# Reshaping a minibinder against a GAD-like domain protein

Our target was a GAD-like domain-containing protein from Stenotrophomonas, or possibly one domain of it: MSEFADYFIKRYGSPELTVALRPDELDQAERVLPQQLIELYRRFGRCVMRGGRIQLCLPDDLGPVLDQTFDGDETFSSSNTHAFAYTAFGCIYFFHESLGLGSVDLLTGHVEVEDLTSPPPPGTPIDTAVHIPLVLSDESLDFLDLDGNPLFERATKALGTLQIGECYGFFPALGLCGIAHIDYVRRTPARAHMSLICQMTEFAIFGTTETYSLFLHRKVGPQ

We began with this 63-residue minibinder: MSIINFFKRFFKVIFRQLFRFIYRRRALGGKYDPEKDLKLLAKILEKNIEPYWDFFQEIKKNK

Predicted complex (target, then binder):
Amino acid sequence: MSEFADYFIKRYGSPELTVALRPDELDQAERVLPQQLIELYRRFGRCVMRGGRIQLCLPDDLGPVLDQTFDGDETFSSSNTHAFAYTAFGCIYFFHESLGLGSVDLLTGHVEVEDLTSPPPPGTPIDTAVHIPLVLSDESLDFLDLDGNPLFERATKALGTLQIGECYGFFPALGLCGIAHIDYVRRTPARAHMSLICQMTEFAIFGTTETYSLFLHRKVGPQ
Amino acid sequence: MSIINFFKRFFKVIFRQLFRFIYRRRALGGKYDPEKDLKLLAKILEKNIEPYWDFFQEIKKNK
Repeated sequence: MSEFADYFIKRYGSPELTVALRPDELDQAERVLPQQLIELYRRFGRCVMRGGRIQLCLPDDLGPVLDQTFDGDETFSSSNTHAFAYTAFGCIYFFHESLGLGSVDLLTGHVEVEDLTSPPPPGTPIDTAVHIPLVLSDESLDFLDLDGNPLFERATKALGTLQIGECYGFFPALGLCGIAHIDYVRRTPARAHMSLICQMTEFAIFGTTETYSLFLHRKVGPQ
Repeated sequence: MSIINFFKRFFKVIFRQLFRFIYRRRALGGKYDPEKDLKLLAKILEKNIEPYWDFFQEIKKNK
């Protein structure tokens, strides 16, 4: 049951920072997250992984952020949509009880979720893909600045490694005419910064065609 | 679990990462360059497939 945690350590090393969960925190996660993720929480807790490119968090850590993202939406709510990880520059991964793995990219306002726009593949449990975010390439977990250059390692060198609950954010925010350049990046508390981004972002749900192209499915919110 | 159906979920997540890359470039005012961007996307795709394929093979060995 810890096969993925062992694989992760073999490939990437142990998480750089870990904070064990209280028993009540683990119990709360067990009610809403699939067993594959609970095994990671038992082993690692809240943690900073891959140099800070991605962190494990509990659903309540980003609950207010997802409440703002999905405000008024009939498909996504705090009762069925549970954040479990986020990247340094603000891509949130969540598990939806009936639709599976999804993500909110705070920088584009794009929401994606596996089973909303196409039927699930036969014989594949809804939680099959929940580990994938943790093993994506460094480039996929990174962010390119306005000149097309990778930003993560420069941010770590200039600002230091992220602590648990931090992210790298642009100040001013990109939606407020901010500039995607290292000079405007700061370490910041993730929940507060992400909540600010939600107030100025319109979110939209994208689907994937059978040929793996993206299409706009609908805007988030009341229909 | 069928290998084909397993990879259908895997590829959806992987290909979303590639298109996220393109849309972030456009949001920053960058232009899509088919020749350069396709080479970069192919490289990223290879790097995204290897760890998950390797993990899948380890699961099969342990079952």

Let's look at the site. The binder's first helix presented arginines to the target's acidic D105, E112, E114 and D115, and aromatic rings to its Y212, L214 and I132. The second helix ran past the target's E139 and S137 to reach F4, Y7 and R11 on the target's N-terminal helix.

However plausible they look, these structures and binding effects were all computed, never measured. Each mutant was made from, and compared with, the best design so far, which I'll call the template. Replacements always refer to the binder.

## R9Q/E50L/N62H

With R9Q/E50L/N62H, computed binding went down sharply. Binder R9 had formed salt bridges with target E114 and D115, and binder E50 with target R11, while N62 had only grazed target E3. The mutant could not be placed reliably, but neutralizing charged partners on both helices seemed a likely cause.

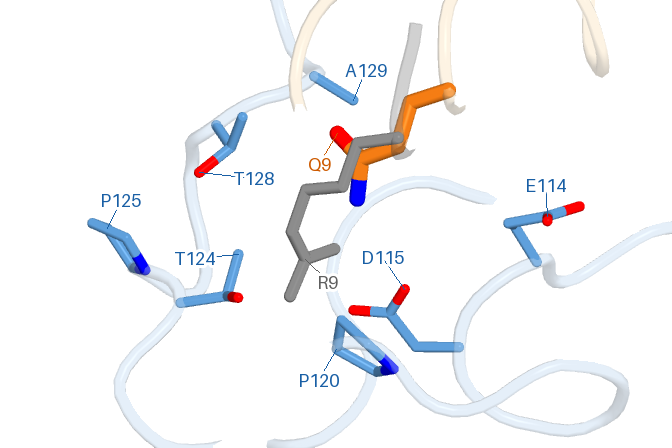
Here is R9Q, with the old side chain in gray, the new in orange, and target residues including E114, D115 and T124 in blue. Throughout, dashed lines are the polar contacts of just the one model drawn; a bond that most other predictions lack is treated as absent in the text.

## F19Y/Y23A/R24Y

F19Y/Y23A/R24Y came out behind in the prediction. In the template, F19 and Y23 had covered target L214 and its neighbors, and R24 had paired with target D105. Alanine removed one of those rings, which may have hurt, but without a dependable model of the complex we could not see what the new tyrosines did.

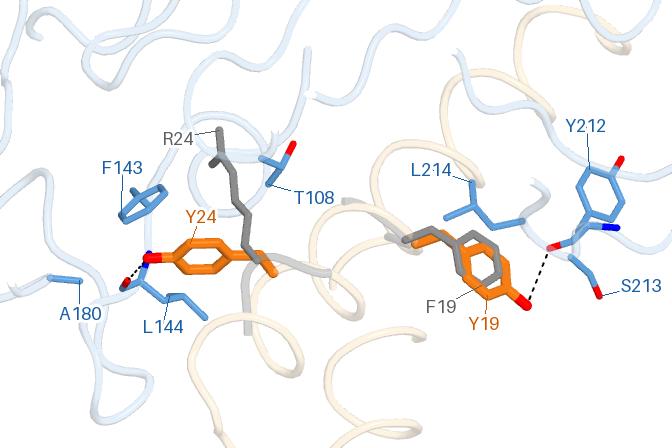
R24Y and F19Y are shown with target T108, F143, Y212 and L214.

## I14V/R16M/F55I

Predicted affinity fell steeply with I14V/R16M/F55I. Binder I14 had hardly reached the target, but R16 had made a salt bridge to target E112 and hydrogen bonds to T208 and the V113 backbone, none of which methionine could reproduce. Binder F55 had rested against target F4 and Y7. The new binding mode was uncertain, and losing either the arginine or the ring could have mattered.

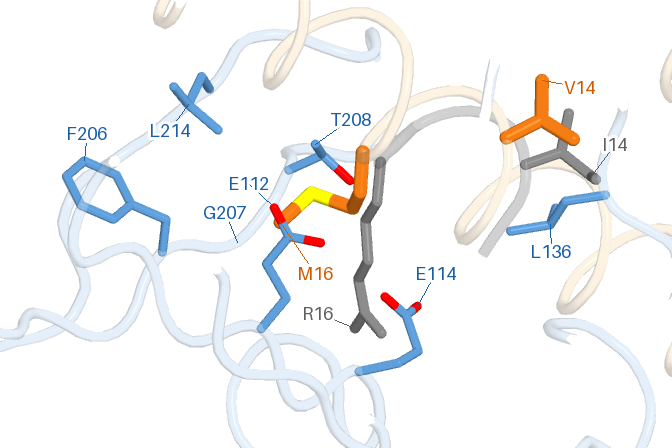
R16M and I14V appear with target E112, E114, L136 and T208.

## R9K/F19Y/K47N

R9K/F19Y/K47N was predicted to weaken binding. The new lysine kept the salt bridge to target D115 but not the one to E114. The tyrosine added a hydrogen bond to the backbone of target Y212, and the asparagine turned a salt bridge with target E139 into a hydrogen bond. These modest exchanges pointed to no single culprit.

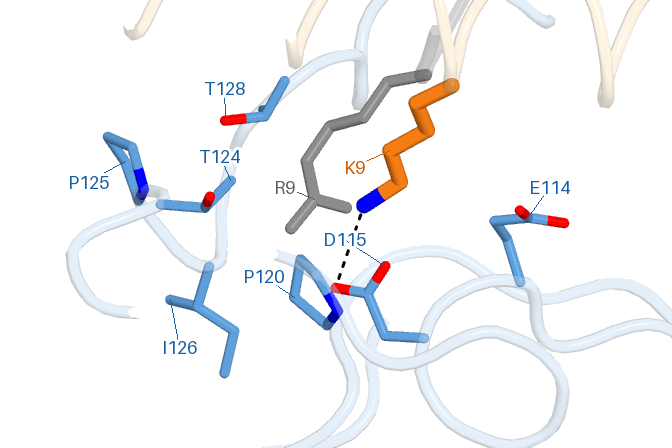
This view shows R9K near target E114, D115 and T124.

## N5V/K8L/Q17H

For N5V/K8L/Q17H, predicted binding was reduced. Binder position 5 shifted from target P121 to T124, and the new leucine found no lasting partner. The histidine hydrogen-bonded to target Y93, while binder R20 lost its own bond to that tyrosine. Perhaps the new contact had simply displaced a useful one, so the starting design remained our template.

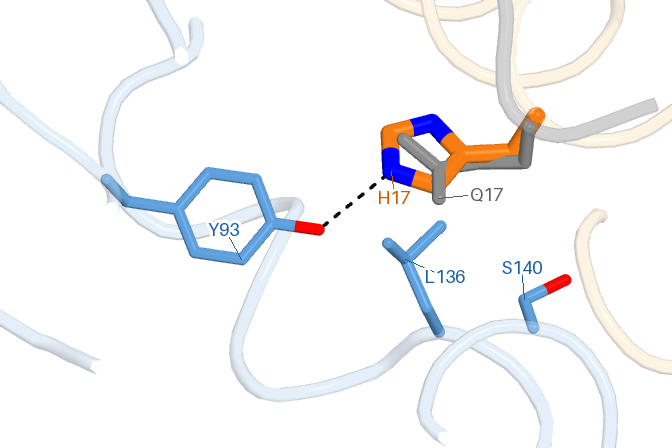
Q17H is drawn with target Y93, L136 and S140.

## Q17E/L28A/P51S

Computed binding went up with Q17E/L28A/P51S, and this mutant became the template. Binder P51 had leaned on target R11 and V135, whereas serine hydrogen-bonded to the target's R11, Y12 and V135 backbone. Removing a proline may also have relaxed the helix. The new glutamate hydrogen-bonded to target S140, and the alanine kept contact with target F143 while giving up L146 and A180. Serine offered an appealing explanation, but it was never tested alone.

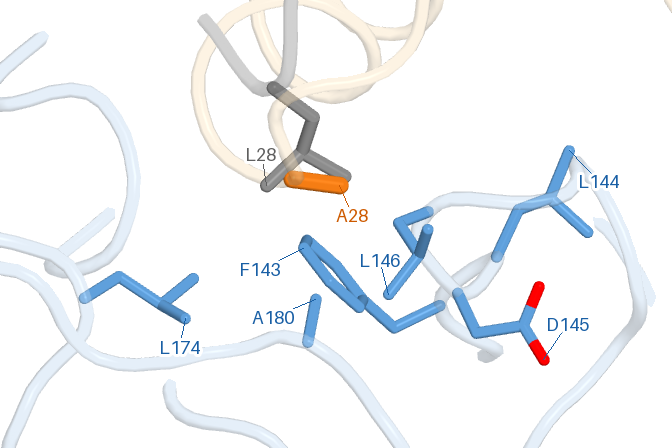
L28A is shown among target F143, L144, L146 and A180.

## N5S/R24Y/K47N

N5S/R24Y/K47N came out far ahead in the prediction and was carried forward. At binder position 24, tyrosine exchanged the salt bridge with target D105 for a hydrogen bond and laid its ring against target L107, T108 and F143. Binder R20 meanwhile switched its salt bridge from target E112 to D105. The asparagine hydrogen-bonded to target E139, where lysine had by then made little contact, and the serine let go of target P121.

My reading is that the ring added packing while target D105 kept a charged partner. Notice that R24Y and K47N had each appeared in a losing mutant, with different companions and on a different template.

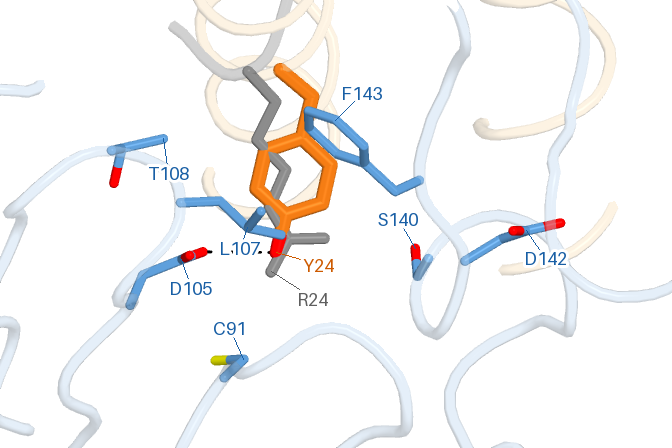
Here R24Y sits beside target D105, L107, T108 and F143.

## K31M/D54R/N62A

Predicted binding was essentially unchanged by K31M/D54R/N62A, so the template stayed. Binder position 31 remained at the fringe, near target L146. The arginine put a positive charge beside target R11, where aspartate had formed a salt bridge, and the alanine dropped a hydrogen bond to target E3. Both looked unfavorable, and the contacts did not explain why they were tolerated.

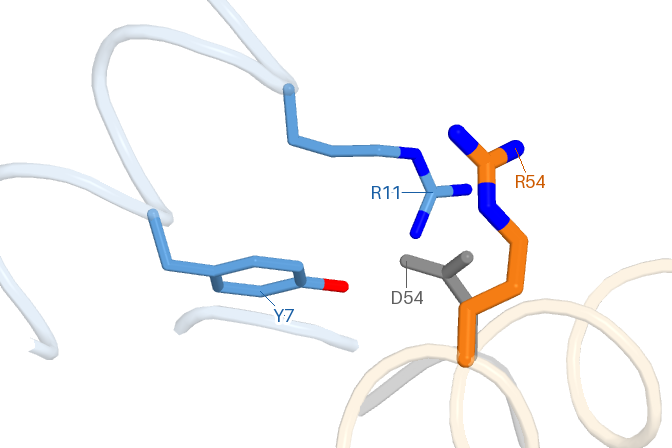
D54R is drawn next to target Y7 and R11.

## Y24F/L40I/F55D

Y24F/L40I/F55D was predicted to weaken binding greatly, and no trustworthy complex emerged. Phenylalanine lacked the hydroxyl that had bonded to target D105, and aspartate put a charge where a ring had met target F4, Y7, H131 and V135. Binder L40 had been peripheral, so the other two replacements were the likelier causes.

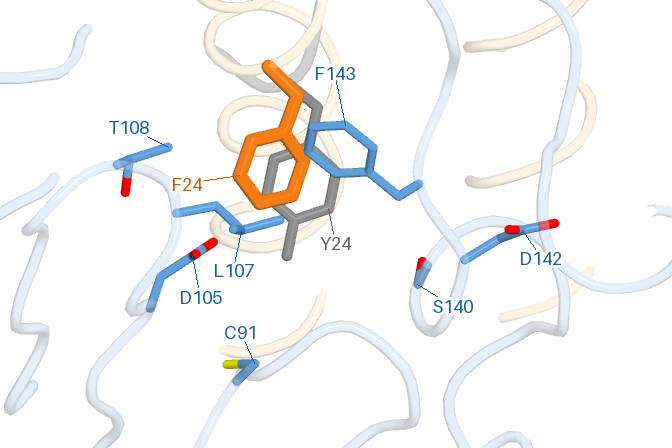
Y24F appears with target D105, L107, T108 and F143.

## N48F/E58I/N62M

With N48F/E58I/N62M, predicted affinity fell a long way. Binder N48 had hydrogen-bonded to target S137 and S140, whereas phenylalanine merely rested on target L136. The isoleucine touched target E3 as well as Y7, and the methionine lost the hydrogen bond to E3. Extra hydrophobic surface apparently could not pay for well-placed polar contacts.

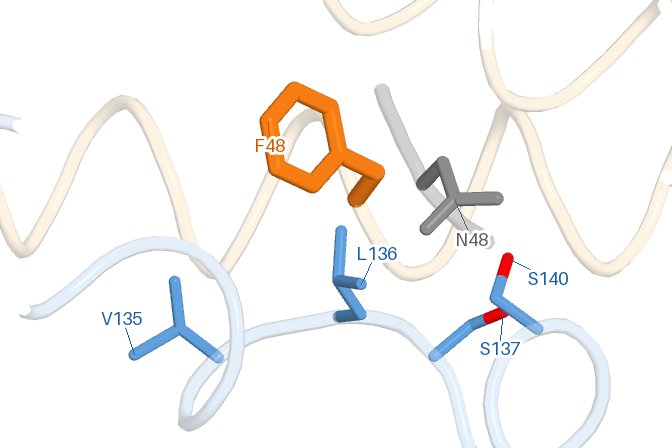
This close-up shows N48F with target V135, L136, S137 and S140.

## R9K/V13S/N62S

Predicted affinity rose with R9K/V13S/N62S, giving us a new template. Binder R9 had by then been pairing with target E114 and D127, while lysine paired with D115 and lay along T128 and A129. Both serines loosened contacts, with target I132 and E3 respectively. Elsewhere, binder F6 settled against target T128 and I132, and binder S2 reached target P125. Perhaps the first helix had seated better, though R9K had also belonged to a losing mutant and could not take the credit alone.

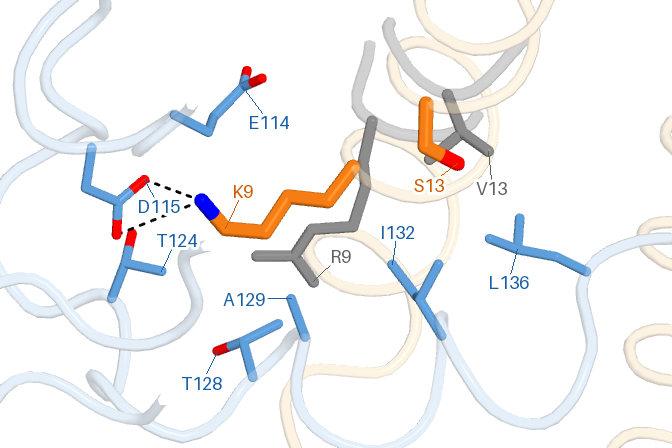
R9K and V13S are shown with target D115, T128, A129 and I132.

## S2T/R25M/E58Y

S2T/R25M/E58Y came out far behind in the prediction. Binder S2 had touched target P125, R25 had hydrogen-bonded to the backbone of target L146, and E58 had formed a salt bridge with target K10. Removing the two charged side chains plausibly cost those polar links, although the mutant's placement was too uncertain to check.

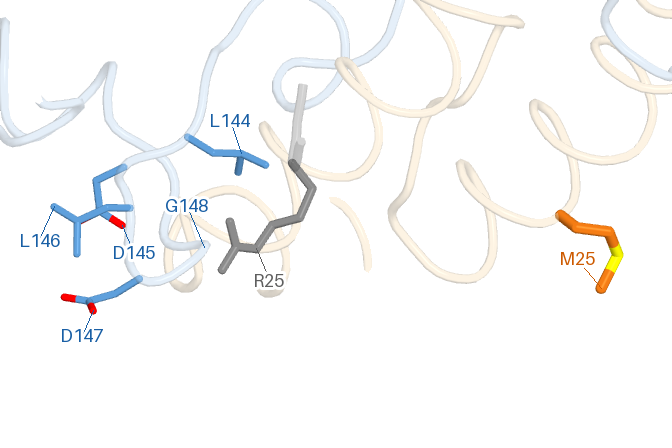
R25M is shown with target L144, L146 and G148, with the mutant laid onto the template's pose.

## S5D/F6L/F10L

Computed binding went far down for S5D/F6L/F10L. The two phenylalanines had together covered target T128, I132 and V135, while binder S5 had only brushed the surface. Leucine, though still hydrophobic, may have been too small to span that patch, but there was no reliable structure to confirm it.

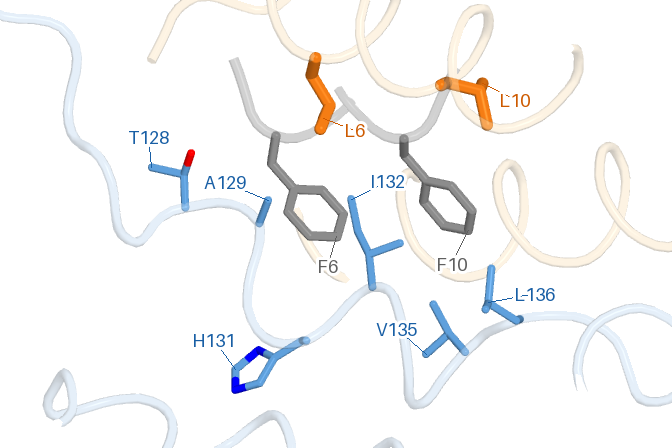
F6L and F10L appear alongside target T128, I132 and V135.

## F11Y/F21I/D54Y

F11Y/F21I/D54Y left predicted binding greatly reduced. Binder position 11 still met target Y212, but the isoleucine nearly lost hold of target L144. Tyrosine at 54 lay against target F4 and Y7, giving up aspartate's bonds to Y7 and R11. Because the D54R mutant had lost those bonds without evident cost, I would look first to the tyrosine's bulk or the missing ring at 21.

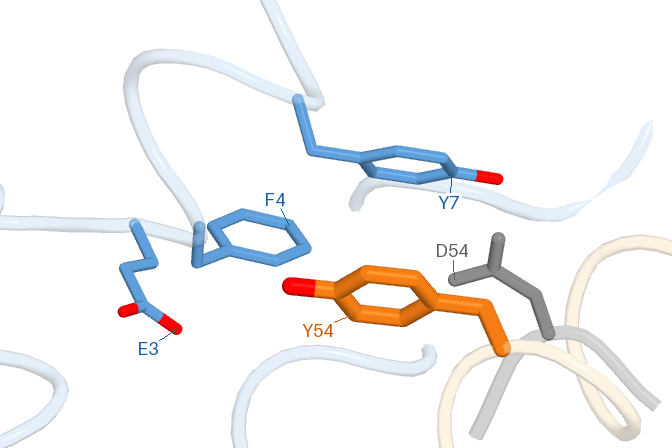
D54Y is drawn with target E3, F4 and Y7, with the old binder laid onto the new pose.

## K9R/F10L/Y24E

Predicted affinity fell sharply with K9R/F10L/Y24E. The restored arginine paired with target E114 instead of D115, and the leucine no longer reached target I132 or V135. Glutamate brought a negative charge close to target D105, where tyrosine had offered a hydrogen bond. Repulsion and lost packing could both have contributed.

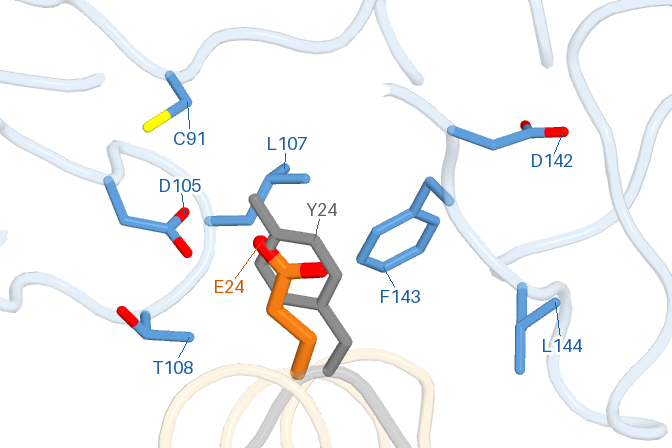
Y24E is shown near target D105, T108 and F143.

## S5Q/Y24Q/F55L

S5Q/Y24Q/F55L was predicted to weaken binding substantially. Glutamine at 5 picked up target P121. Glutamine at 24 kept a hydrogen bond to target D105 but lost L107, and the leucine held target F4 but lost Y7. That suggested the rings themselves mattered, although their contributions could not be separated.

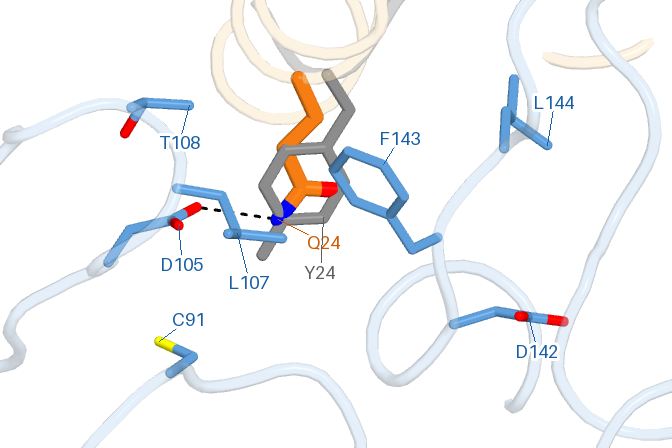
Y24Q appears with target D105, L107, T108 and F143.

## S2A/Y24E/E58R

With S2A/Y24E/E58R, computed binding went down steeply. The alanine lost target P125, and the arginine formed a salt bridge with target E3 in place of the old one with K10. Glutamate again faced target D105, and binder R20 lost its salt bridge there. Both Y24E mutants had now fared badly, consistent with repulsion between the acids.

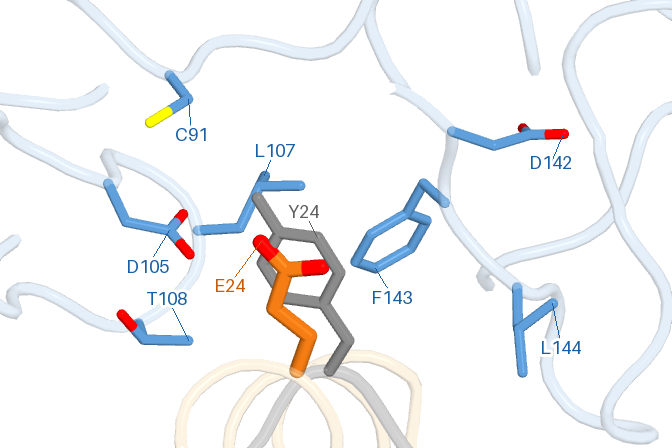
This view shows Y24E among target D105, L107, T108 and F143.

## The resulting design

The best design was the template reached with R9K/V13S/N62S. Altogether it carried N5S/R9K/V13S/Q17E/R24Y/L28A/K47N/P51S/N62S. Its interface was modelled with confidence, and its predicted binding was greatly improved over the start.

Here is its sequence: MSIISFFKKFFKSIFRELFRFIYYRRAAGGKYDPEKDLKLLAKILENNIESYWDFFQEIKKSK

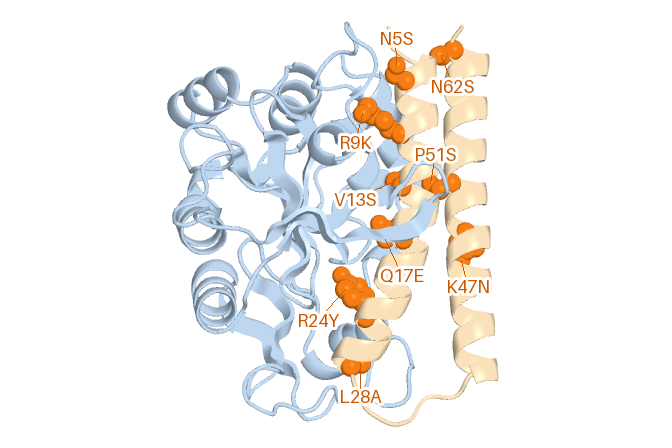
The whole final complex is shown with the target in pale blue, the binder in pale orange, and side chains that differ from the start as orange spheres.

## What this target wants from a binder

So what should you take away, remembering that replacements always came in groups? On the first helix, the predictions favored tyrosine at 24, with a hydroxyl for target D105 and a ring for L107, T108 and F143. They favored positive side chains at binder positions 9, 16 and 20, facing target D115, E112 and D105, and arginine at 25 for the backbone of target L146. The favored designs also kept aromatics at 6 and 10 over target I132, at 21 against target L144, and at 11, 15, 19 and 23 around target Y212 and L214.

On the second helix, the predictions favored compact hydrogen-bonding residues: N47 for target E139, N48 for target S137 and S140, and S51 for target Y12 and the V135 backbone. Beyond those, they favored phenylalanine at 55 against target F4 and Y7, with glutamate at 58 near target K10. Binder positions 31 and 62 seemed more forgiving.

The predictions argued against an acid beside target D105, against shrinking the interface rings, and against trading well-placed polar groups for hydrophobic bulk.